# Side-chain swaps in a minibinder for an outer membrane fibronectin-binding protein

The target is an outer membrane fibronectin-binding protein from Myxococcota.

Target sequence: MNAAAAPVAAEAPQKIKHARLKGDHIEIDEKIQFAVNADTILSSSDSLLGEIVDTIKENPQIKKIEVQGHASSEGDPGRNKTLSDLRAKAVVAALVGRGVDAKILTAKGFGSSKPVADNNSEDGREKNRRVEFVILDPASKDAAAAPASANKQKAAGPNDTRTP

Starting binder: MYFVIMFRLKGGKYLLRIKEYGGPVEEVNLTYPENLSVEEVRKEVIKFLERKYPGKEVLLLSEFEETSMFVVQEKENQ

The predicted pose of the binder on its target:
Amino acid sequence: MNAAAAPVAAEAPQKIKHARLKGDHIEIDEKIQFAVNADTILSSSDSLLGEIVDTIKENPQIKKIEVQGHASSEGDPGRNKTLSDLRAKAVVAALVGRGVDAKILTAKGFGSSKPVADNNSEDGREKNRRVEFVILDPASKDAAAAPASANKQKAAGPNDTRTP
Amino acid sequence: MYFVIMFRLKGGKYLLRIKEYGGPVEEVNLTYPENLSVEEVRKEVIKFLERKYPGKEVLLLSEFEETSMFVVQEKENQ
């Protein structure tokens, strides 16, 4: 670190967030965990769900979010689509239960149609079993062109957050 | 509040899985004439849920071919 006389000690705000608004997505550093072949969300994901809720509440311009479920390709494609859809619905239920307005949420399952890893390994299948959060409203497209902090006047510097 | 998933089955049969937030799951079997559209059945299910949970509102959150999701929650108006 060229400007710092010493490394930032302990990076004081350690891993501040695992969820954040980025473009037209809520980006998450971890995946939501489910019981095997089920739509039950494991309690290990409670903290991440809370951060997703906080992200939504911090960005009241968000008017529509599609919670997208994805599954591995194990077994029948129709079952995979149903399971991924139930998982997306379970996440919607978890967010609503934590205070997110039900009217801004919808759920859609994609089954195994959009893999991000090799379905021939258990590690790849685990990566494919994921949930994504896509922002559908026009404000998210404007937010992608403008900084997430709509108060860019306060950060009047170098045209702001996009170009650190 | 309650989260309800309606599964469309054969022969005009429907299964509601009703999960109370922080509570138990209940299953309800309903049968409607086969000539009713899914949209008409959904309206009947809303009425059923309104009777089962008086004083609350029923919102449709998701419709996906063979399943629908409703939430039963507090009304905004008194």
């Amino acid at each position: 670190m060229n400007a710092a006389a010493a490394p930032v000690a302990a990076e004081a705000p350690q891993k501040i967030k695992h969820a954040r608004l980025k473009g037209d997505h809520i980006e998450i550093d971890e995946k939501i965990q489910f019981a095997v072949n089920a739509d039950t969300i494991l309690s290990s994901s409670d903290s991440l769900l809370g951060e997703i809720v906080d992200t939504i509440k911090e960005n009241p311009q968000i008017k529509k979010i599609e919670v997208q479920g994805h599954a591995s390709s194990e077994g029948d494609p129709g079952r995979n689509k149903t399971l991924s859809d139930l998982r997306a619905k379970a996440v919607v239920a978890a967010l609503v239960g934590r205070g997110v307005d039900a009217k801004i949420l919808t759920a859609k399952g994609f089954g195994s149609s959009k893999p991000v890893a090799d379905n021939n390994s258990e590690d790849g299948r685990e990566k494919n079993r994921r949930v994504e959060f896509v922002i559908l409203d026009p404000a998210s497209k404007d937010a992608a062109a403008a900084p997430a902090s709509a108060n860019k006047q306060k950060a009047a510097g170098p045209n702001d957050t996009r170009t650190p | 509040m309650y989260f309800v998933i309606m599964f469309r089955l054969k022969g005009g049969k429907y299964l509601l899985r009703i999960k109370e937030y922080g509570g138990p799951v209940e299953e309800v079997n309903l049968t409607y004439p086969e000539n009713l559209s899914v949209e008409e059945v959904r309206k009947e299910v809303i009425k059923f849920l309104e009777r089962k949970y008086p004083g609350k509102e029923v919102l449709l959150l998701s419709e996906f071919e063979e399943t629908s999701m409703f939430v039963v929650q507090e009304k905004e108006n008194q």

All structures and outcomes here are computed, so every statement about binding is a prediction rather than a measurement.

## Variant 1: Phe3Tyr/Phe64Arg

With the starting binder as parent, what follows from adding a hydroxyl in strand 1 and a positive charge in strand 4?

Result: The variant ranks far lower, with no reliable binding pose. In the parent, Phe3 rests on target Ala93 and Val96, and Phe64 on target Lys81 and Asp85. Lys81 might repel an arginine, but either swap could be responsible.

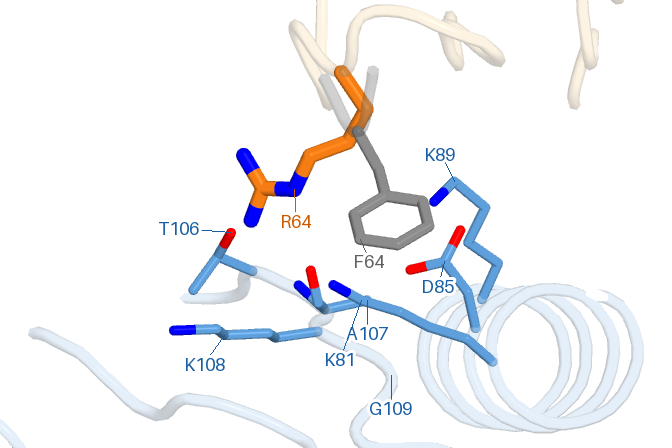
Phe64Arg, overlaid on the parent's pose near target Lys81 and Asp85, with the old side chain gray, the new one orange and target residues blue. These views use one predicted model apiece and draw its polar contacts as dashes; a bond that most other predictions lack is treated as absent in the text.

## Variant 2: Phe64Tyr/Thr67Gln

How does the binder fare with tyrosine at 64 and a longer polar side chain in strand 5?

Result: It ranks far lower and cannot be placed with confidence. The parent's Thr67 hydrogen-bonds to target Asp85 and Lys89. Glutamine can form such bonds too, but may be too long here; tyrosine's share is unknown.

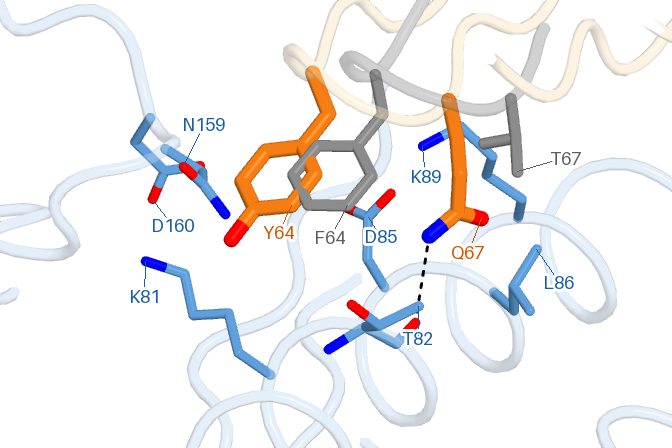
Phe64Tyr/Thr67Gln beside target Lys81, Asp85 and Lys89.

## Variant 3: Ser62Phe/Phe64Arg/Met69Gln

What happens when strand 4 gains bulk and charge while strand 5 becomes more polar?

Result: This combination ranks far lower, leaving the pose uncertain. Binder Ser62 normally hydrogen-bonds to target Lys89 and the Ala107 backbone, which a phenylalanine side chain cannot do. Glutamine may also suit Met69's place against target Lys89, Val92 and Ala93 poorly.

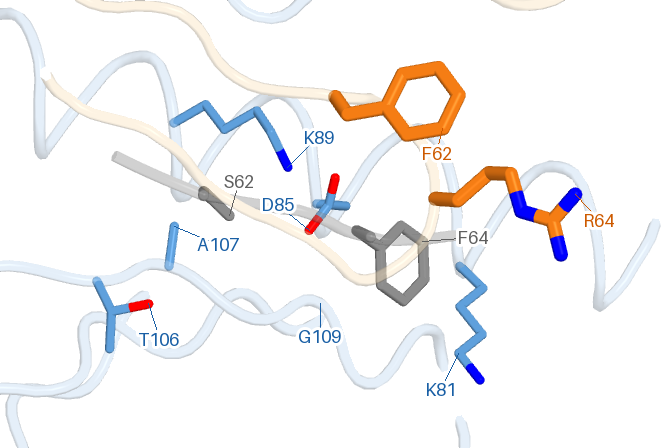
Phe64Arg and Ser62Phe, overlaid on the parent's pose near target Lys81, Lys89 and Ala107.

## Variant 4: Phe3Tyr/Leu61Glu/Ser62Ala

What is the effect of tyrosine at 3 together with an acid and an alanine in strand 4?

Result: The design ranks far lower, and no dependable complex emerges. Glutamate puts a charge where the parent's Leu61 meets target Ala102, and alanine removes Ser62's hydrogen-bonding hydroxyl. Both are plausible costs, inseparable from that of Tyr3.

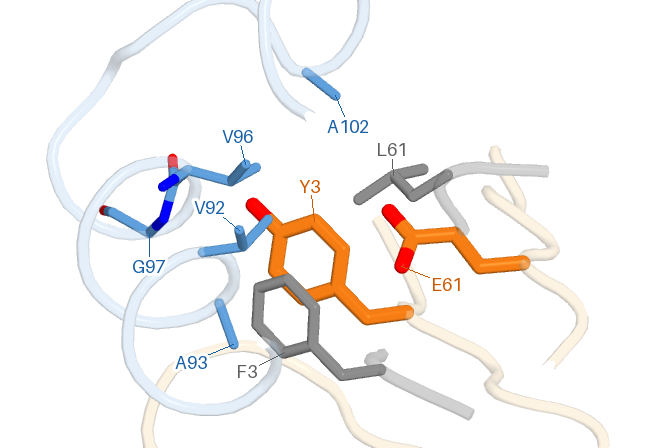
Leu61Glu and Phe3Tyr, overlaid on the parent's pose near target Ala93, Val96 and Ala102.

## Variant 5: Ser62Tyr/Phe64Tyr/Thr67Tyr

How do three tyrosines across strands 4 and 5 compare with the parent?

Result: They rank far lower, without a trustworthy pose. The parent's Ser62 and Thr67 both bond to target Lys89 through short side chains. Tyrosine holds its hydroxyl much farther out, so crowding is a reasonable guess.

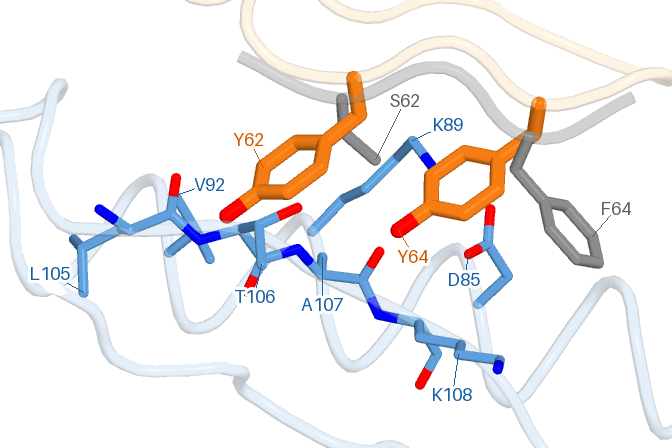
Ser62Tyr and Phe64Tyr, overlaid on the parent's pose near target Asp85, Lys89 and Ala107.

## Variant 6: Phe64Tyr/Met69Tyr

What if the tyrosines go at 64 and 69?

Result: This pair ranks far lower, with no convincing placement. Binder Met69 lies against a partly nonpolar patch at target Val92 and Ala93, where a buried hydroxyl could lack a partner. Tyr64 remains an equally possible cause.

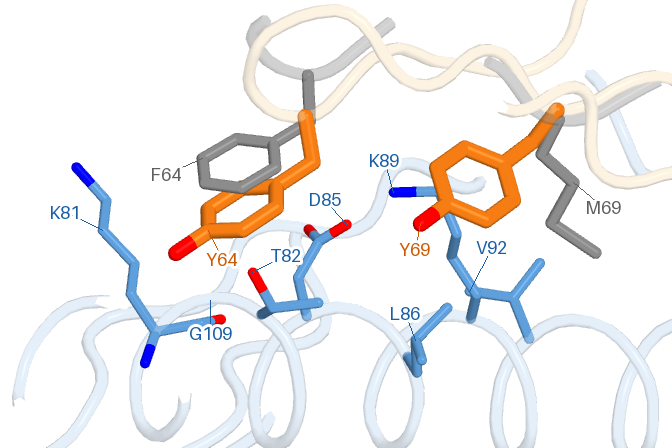
Phe64Tyr/Met69Tyr, overlaid on the parent's pose near target Lys81, Lys89 and Val92.

## Variant 7: Phe3Tyr/Tyr21Arg

What comes of pairing tyrosine at 3 with arginine in a binder loop?

Result: The variant ranks far lower, its pose unresolved. The parent's Tyr21 lies on target Gly97; arginine would remove that ring and bring positive charge toward target Arg98. Phe3Tyr is never tested alone, so it is only a suspect.

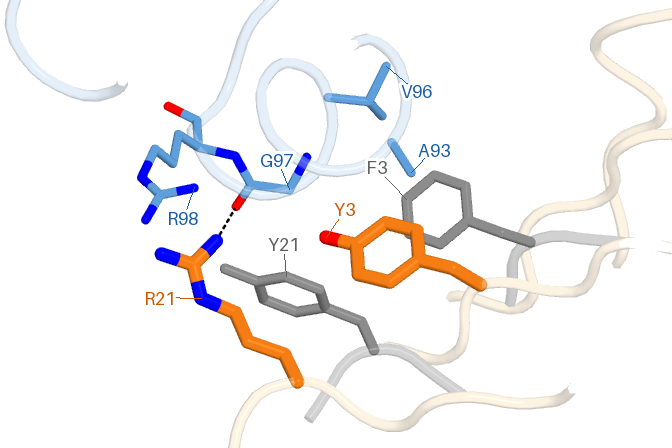
Phe3Tyr/Tyr21Arg beside target Val96, Gly97 and Arg98.

## Variant 8: Phe64Asp/Glu76Arg

How does an acid at 64 perform alongside a charge reversal in the binder's tail?

Result: It ranks higher, and this variant becomes the parent. Where Phe64 only packed, Asp64 forms a salt bridge with target Lys81, despite the like charge of nearby Asp85. Binder position 76 has no lasting contact before or after, making the bridge the likelier explanation.

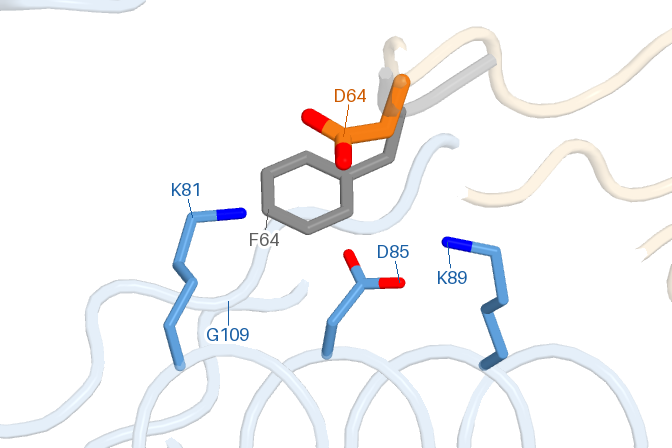
Phe64Asp beside target Lys81 and Asp85.

## Variant 9: Leu59Phe/Ser68Ala

What do a ring in strand 4 and an alanine in strand 5 do to the new parent?

Result: Together they rank far lower, yielding no credible pose. Binder Leu59 packs against target Lys103, while Ser68 only grazes Lys89. A rigid ring may fit the leucine's place badly, though losing the serine could also matter.

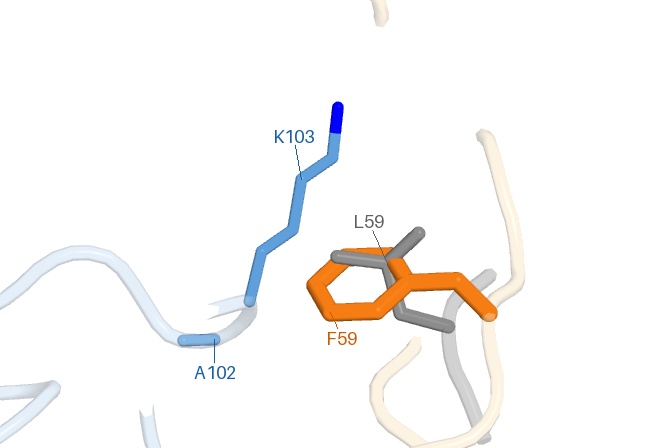
Leu59Phe beside target Ala102 and Lys103.

## Variant 10: Ser62Thr/Met69Gln

How does an extra methyl group at 62 combine with an amide at 69?

Result: The pair ranks far lower, and its placement is unreliable. Threonine keeps the hydroxyl that binder Ser62 offers target Lys89 and Ala107, but branching may obstruct it. Glutamine probably packs less favorably than Met69 against target Val92.

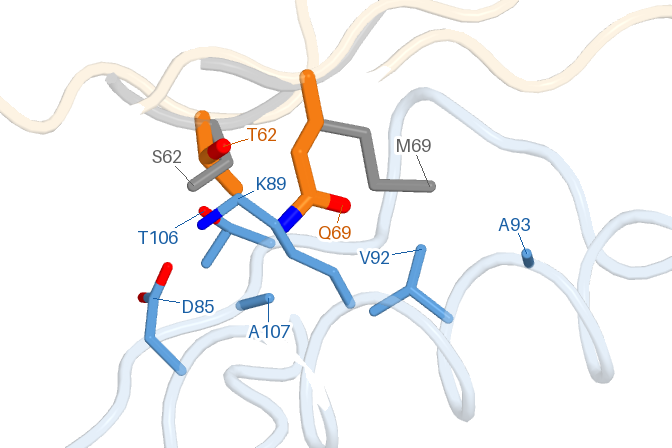
Met69Gln and Ser62Thr, overlaid on the parent's pose near target Lys89, Val92 and Ala107.

## Variant 11: Glu63Thr/Met69Leu

What happens with leucine at 69 and one less acid in strand 4?

Result: This variant ranks lower. Binder Leu69 keeps methionine's contacts with target Lys89 and Val92 but misses Ala93, and position 63 makes no persistent contact either way. The shorter, branched side chain may fill the site less well.

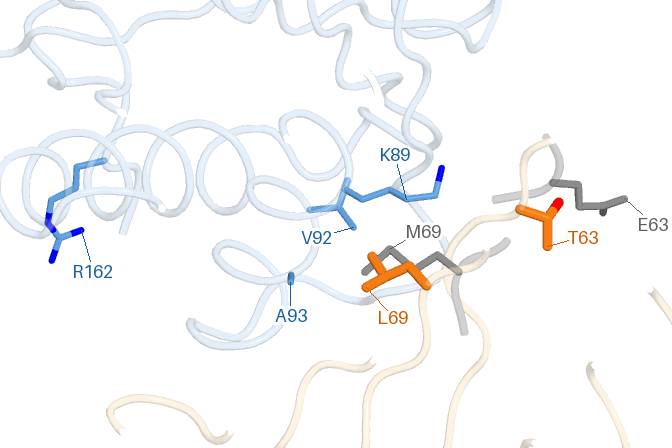
Met69Leu/Glu63Thr with target Lys89, Val92 and Ala93.

## Variant 12: Leu61Ile/Thr67Lys

Where do an isomer of leucine at 61 and a lysine at 67 leave the design?

Result: It ranks far lower. Binder Ile61 preserves the packing on target Ala102 and the backbone hydrogen bond to Thr106. Lys67, however, gives up threonine's bonds to target Asp85 and Lys89 and leans on Thr82 instead, which points to position 67 as the main cost.

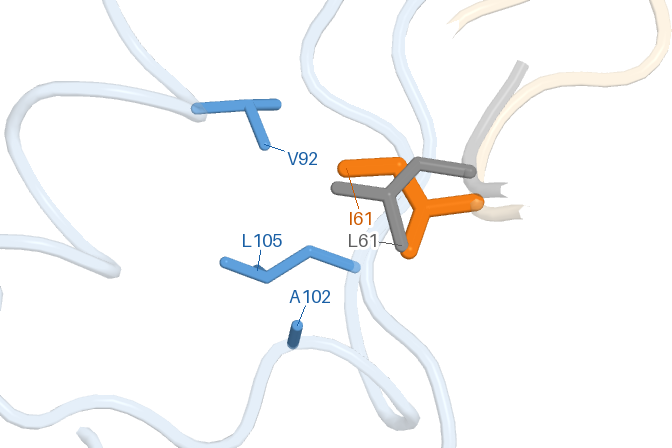
Leu61Ile beside target Val92, Ala102 and Leu105.

## Variant 13: Ile5Val/Tyr21Asp

What follows from smaller side chains in strand 1 and the loop at 21?

Result: The design ranks lower. Binder Val5 still touches target Lys89 but no longer Leu86. Asp21 loses both tyrosine's packing on target Gly97 and its hydrogen bond to that backbone. Glycine's exposed backbone suits a flat ring, so this loss may well contribute.

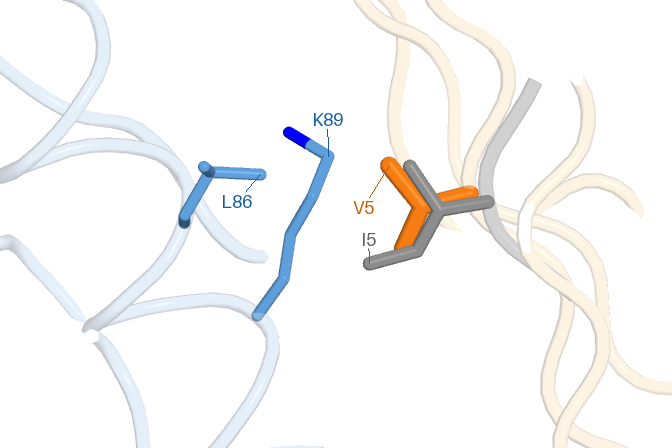
Ile5Val beside target Leu86 and Lys89.

## Variant 14: Glu66Asp/Met69Phe

How does phenylalanine at 69 fare with a shorter acid in the nearby loop?

Result: The variant ranks far higher and takes over as parent. Binder Phe69 packs on target Lys89 and Val92, while position 66 stays without a regular partner. Contact with target Ala93 disappears, as does binder Ile5's with Leu86.

Leu69 touched the same residues and ranked lower, so contacts alone do not explain the gain. A broad ring without tyrosine's hydroxyl may better cover the valine and lysine's hydrocarbon stem, though Asp66 could contribute.

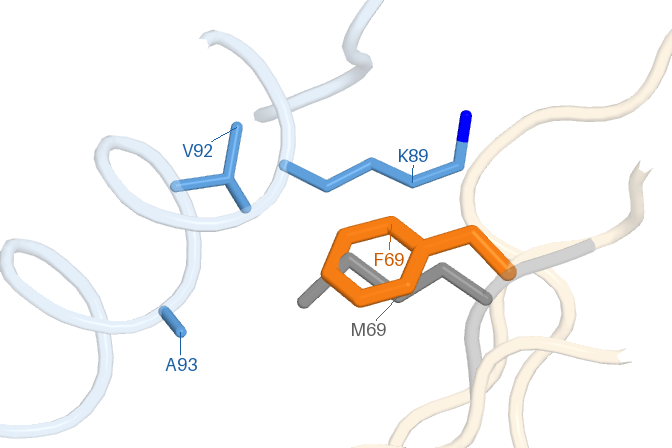
Met69Phe beside target Lys89, Val92 and Ala93.

## Variant 15: Gly22Arg/Glu27Phe

What is the effect of arginine in the loop at 22 and phenylalanine in strand 3?

Result: They rank higher, and both pass into the next parent. Binder Arg22 sits near the like-charged target Arg98, and Phe27, like the glutamate before it, has no stable contact. Elsewhere, binder Arg76 gains a salt bridge with target Asp101. The benefit may be indirect, since neither swap adds an attractive contact itself.

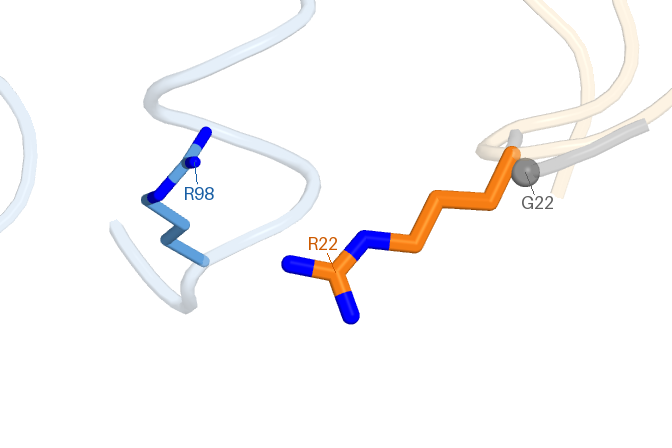
Gly22Arg near target Arg98, with the previous binder overlaid on the new pose.

## Variant 16: Ile5Val/Leu59Met

What if valine at 5 comes with a flexible methionine at 59?

Result: This combination ranks lower. Binder Val5 now reaches target Leu86 as well as Lys89, and Met59 adds Ala102 to leucine's contact with Lys103. Binder Arg76 loses its bridge to target Asp101, a possible cost. Touching more residues does not guarantee stronger predicted binding.

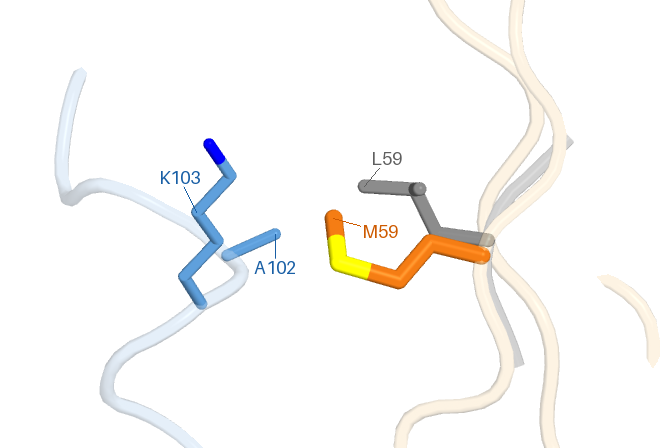
Leu59Met beside target Ala102 and Lys103.

## Variant 17: Val25Met/Tyr53Phe/Arg76Glu

What happens when glutamate returns to 76 alongside nonpolar swaps in strand 3 and a loop?

Result: The variant ranks higher and is kept. Binder Glu76 merely brushes target Lys103, giving up arginine's bridge to Asp101, and positions 25 and 53 have no sustained target contact before or after. The contacts leave the improvement unexplained, but show that the bridge is dispensable here.

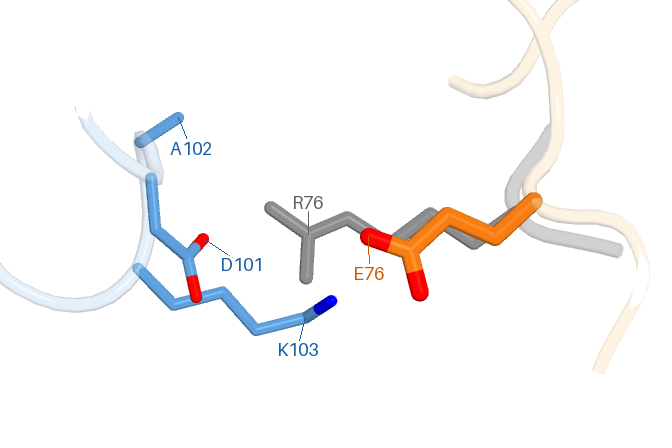
Arg76Glu near target Asp101 and Lys103.

## The resulting design

Variant 17 is the best overall, ranking far higher than the start, with a confidently predicted interface. It carries Gly22Arg/Val25Met/Glu27Phe/Tyr53Phe/Phe64Asp/Glu66Asp/Met69Phe.

Final binder: MYFVIMFRLKGGKYLLRIKEYRGPMEFVNLTYPENLSVEEVRKEVIKFLERKFPGKEVLLLSEDEDTSFFVVQEKENQ

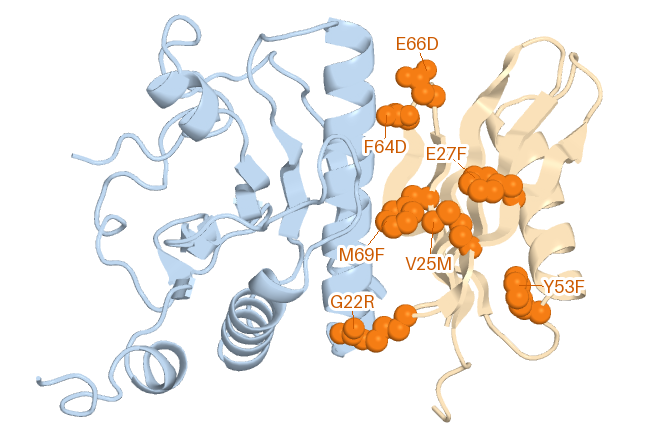
The whole final complex, with the target pale blue, the binder pale orange and side chains that differ from the start as orange spheres.

## What this target wants from a binder

The predictions favor nonpolar side chains along the target's helical face. Binder Phe69 covers Lys89 and Val92, Phe3 meets Ala93 and Val96, Ile5 meets Lys89, and Phe7 meets Leu86. Beside these, binder Tyr21 lies on target Gly97, and leucines at 59 and 61 rest on Lys103 and Ala102, with a backbone bond from 61 to Thr106.

Polar groups are favored where they have partners: binder Asp64 with target Lys81, Thr67 with Lys89, and Arg17 with Asp39, although position 17 is never varied. Serine remains the safest choice at 62, even though its early hydrogen bonds are absent from the final interface.

The predictions disfavor variants with larger side chains at 62 or 67, arginine or tyrosine at 64, polar groups at 3, 61 or 69, valine at 5, or replacements for Tyr21 or Leu59. Every swap is tested in combination, so these preferences are inferences about individual positions.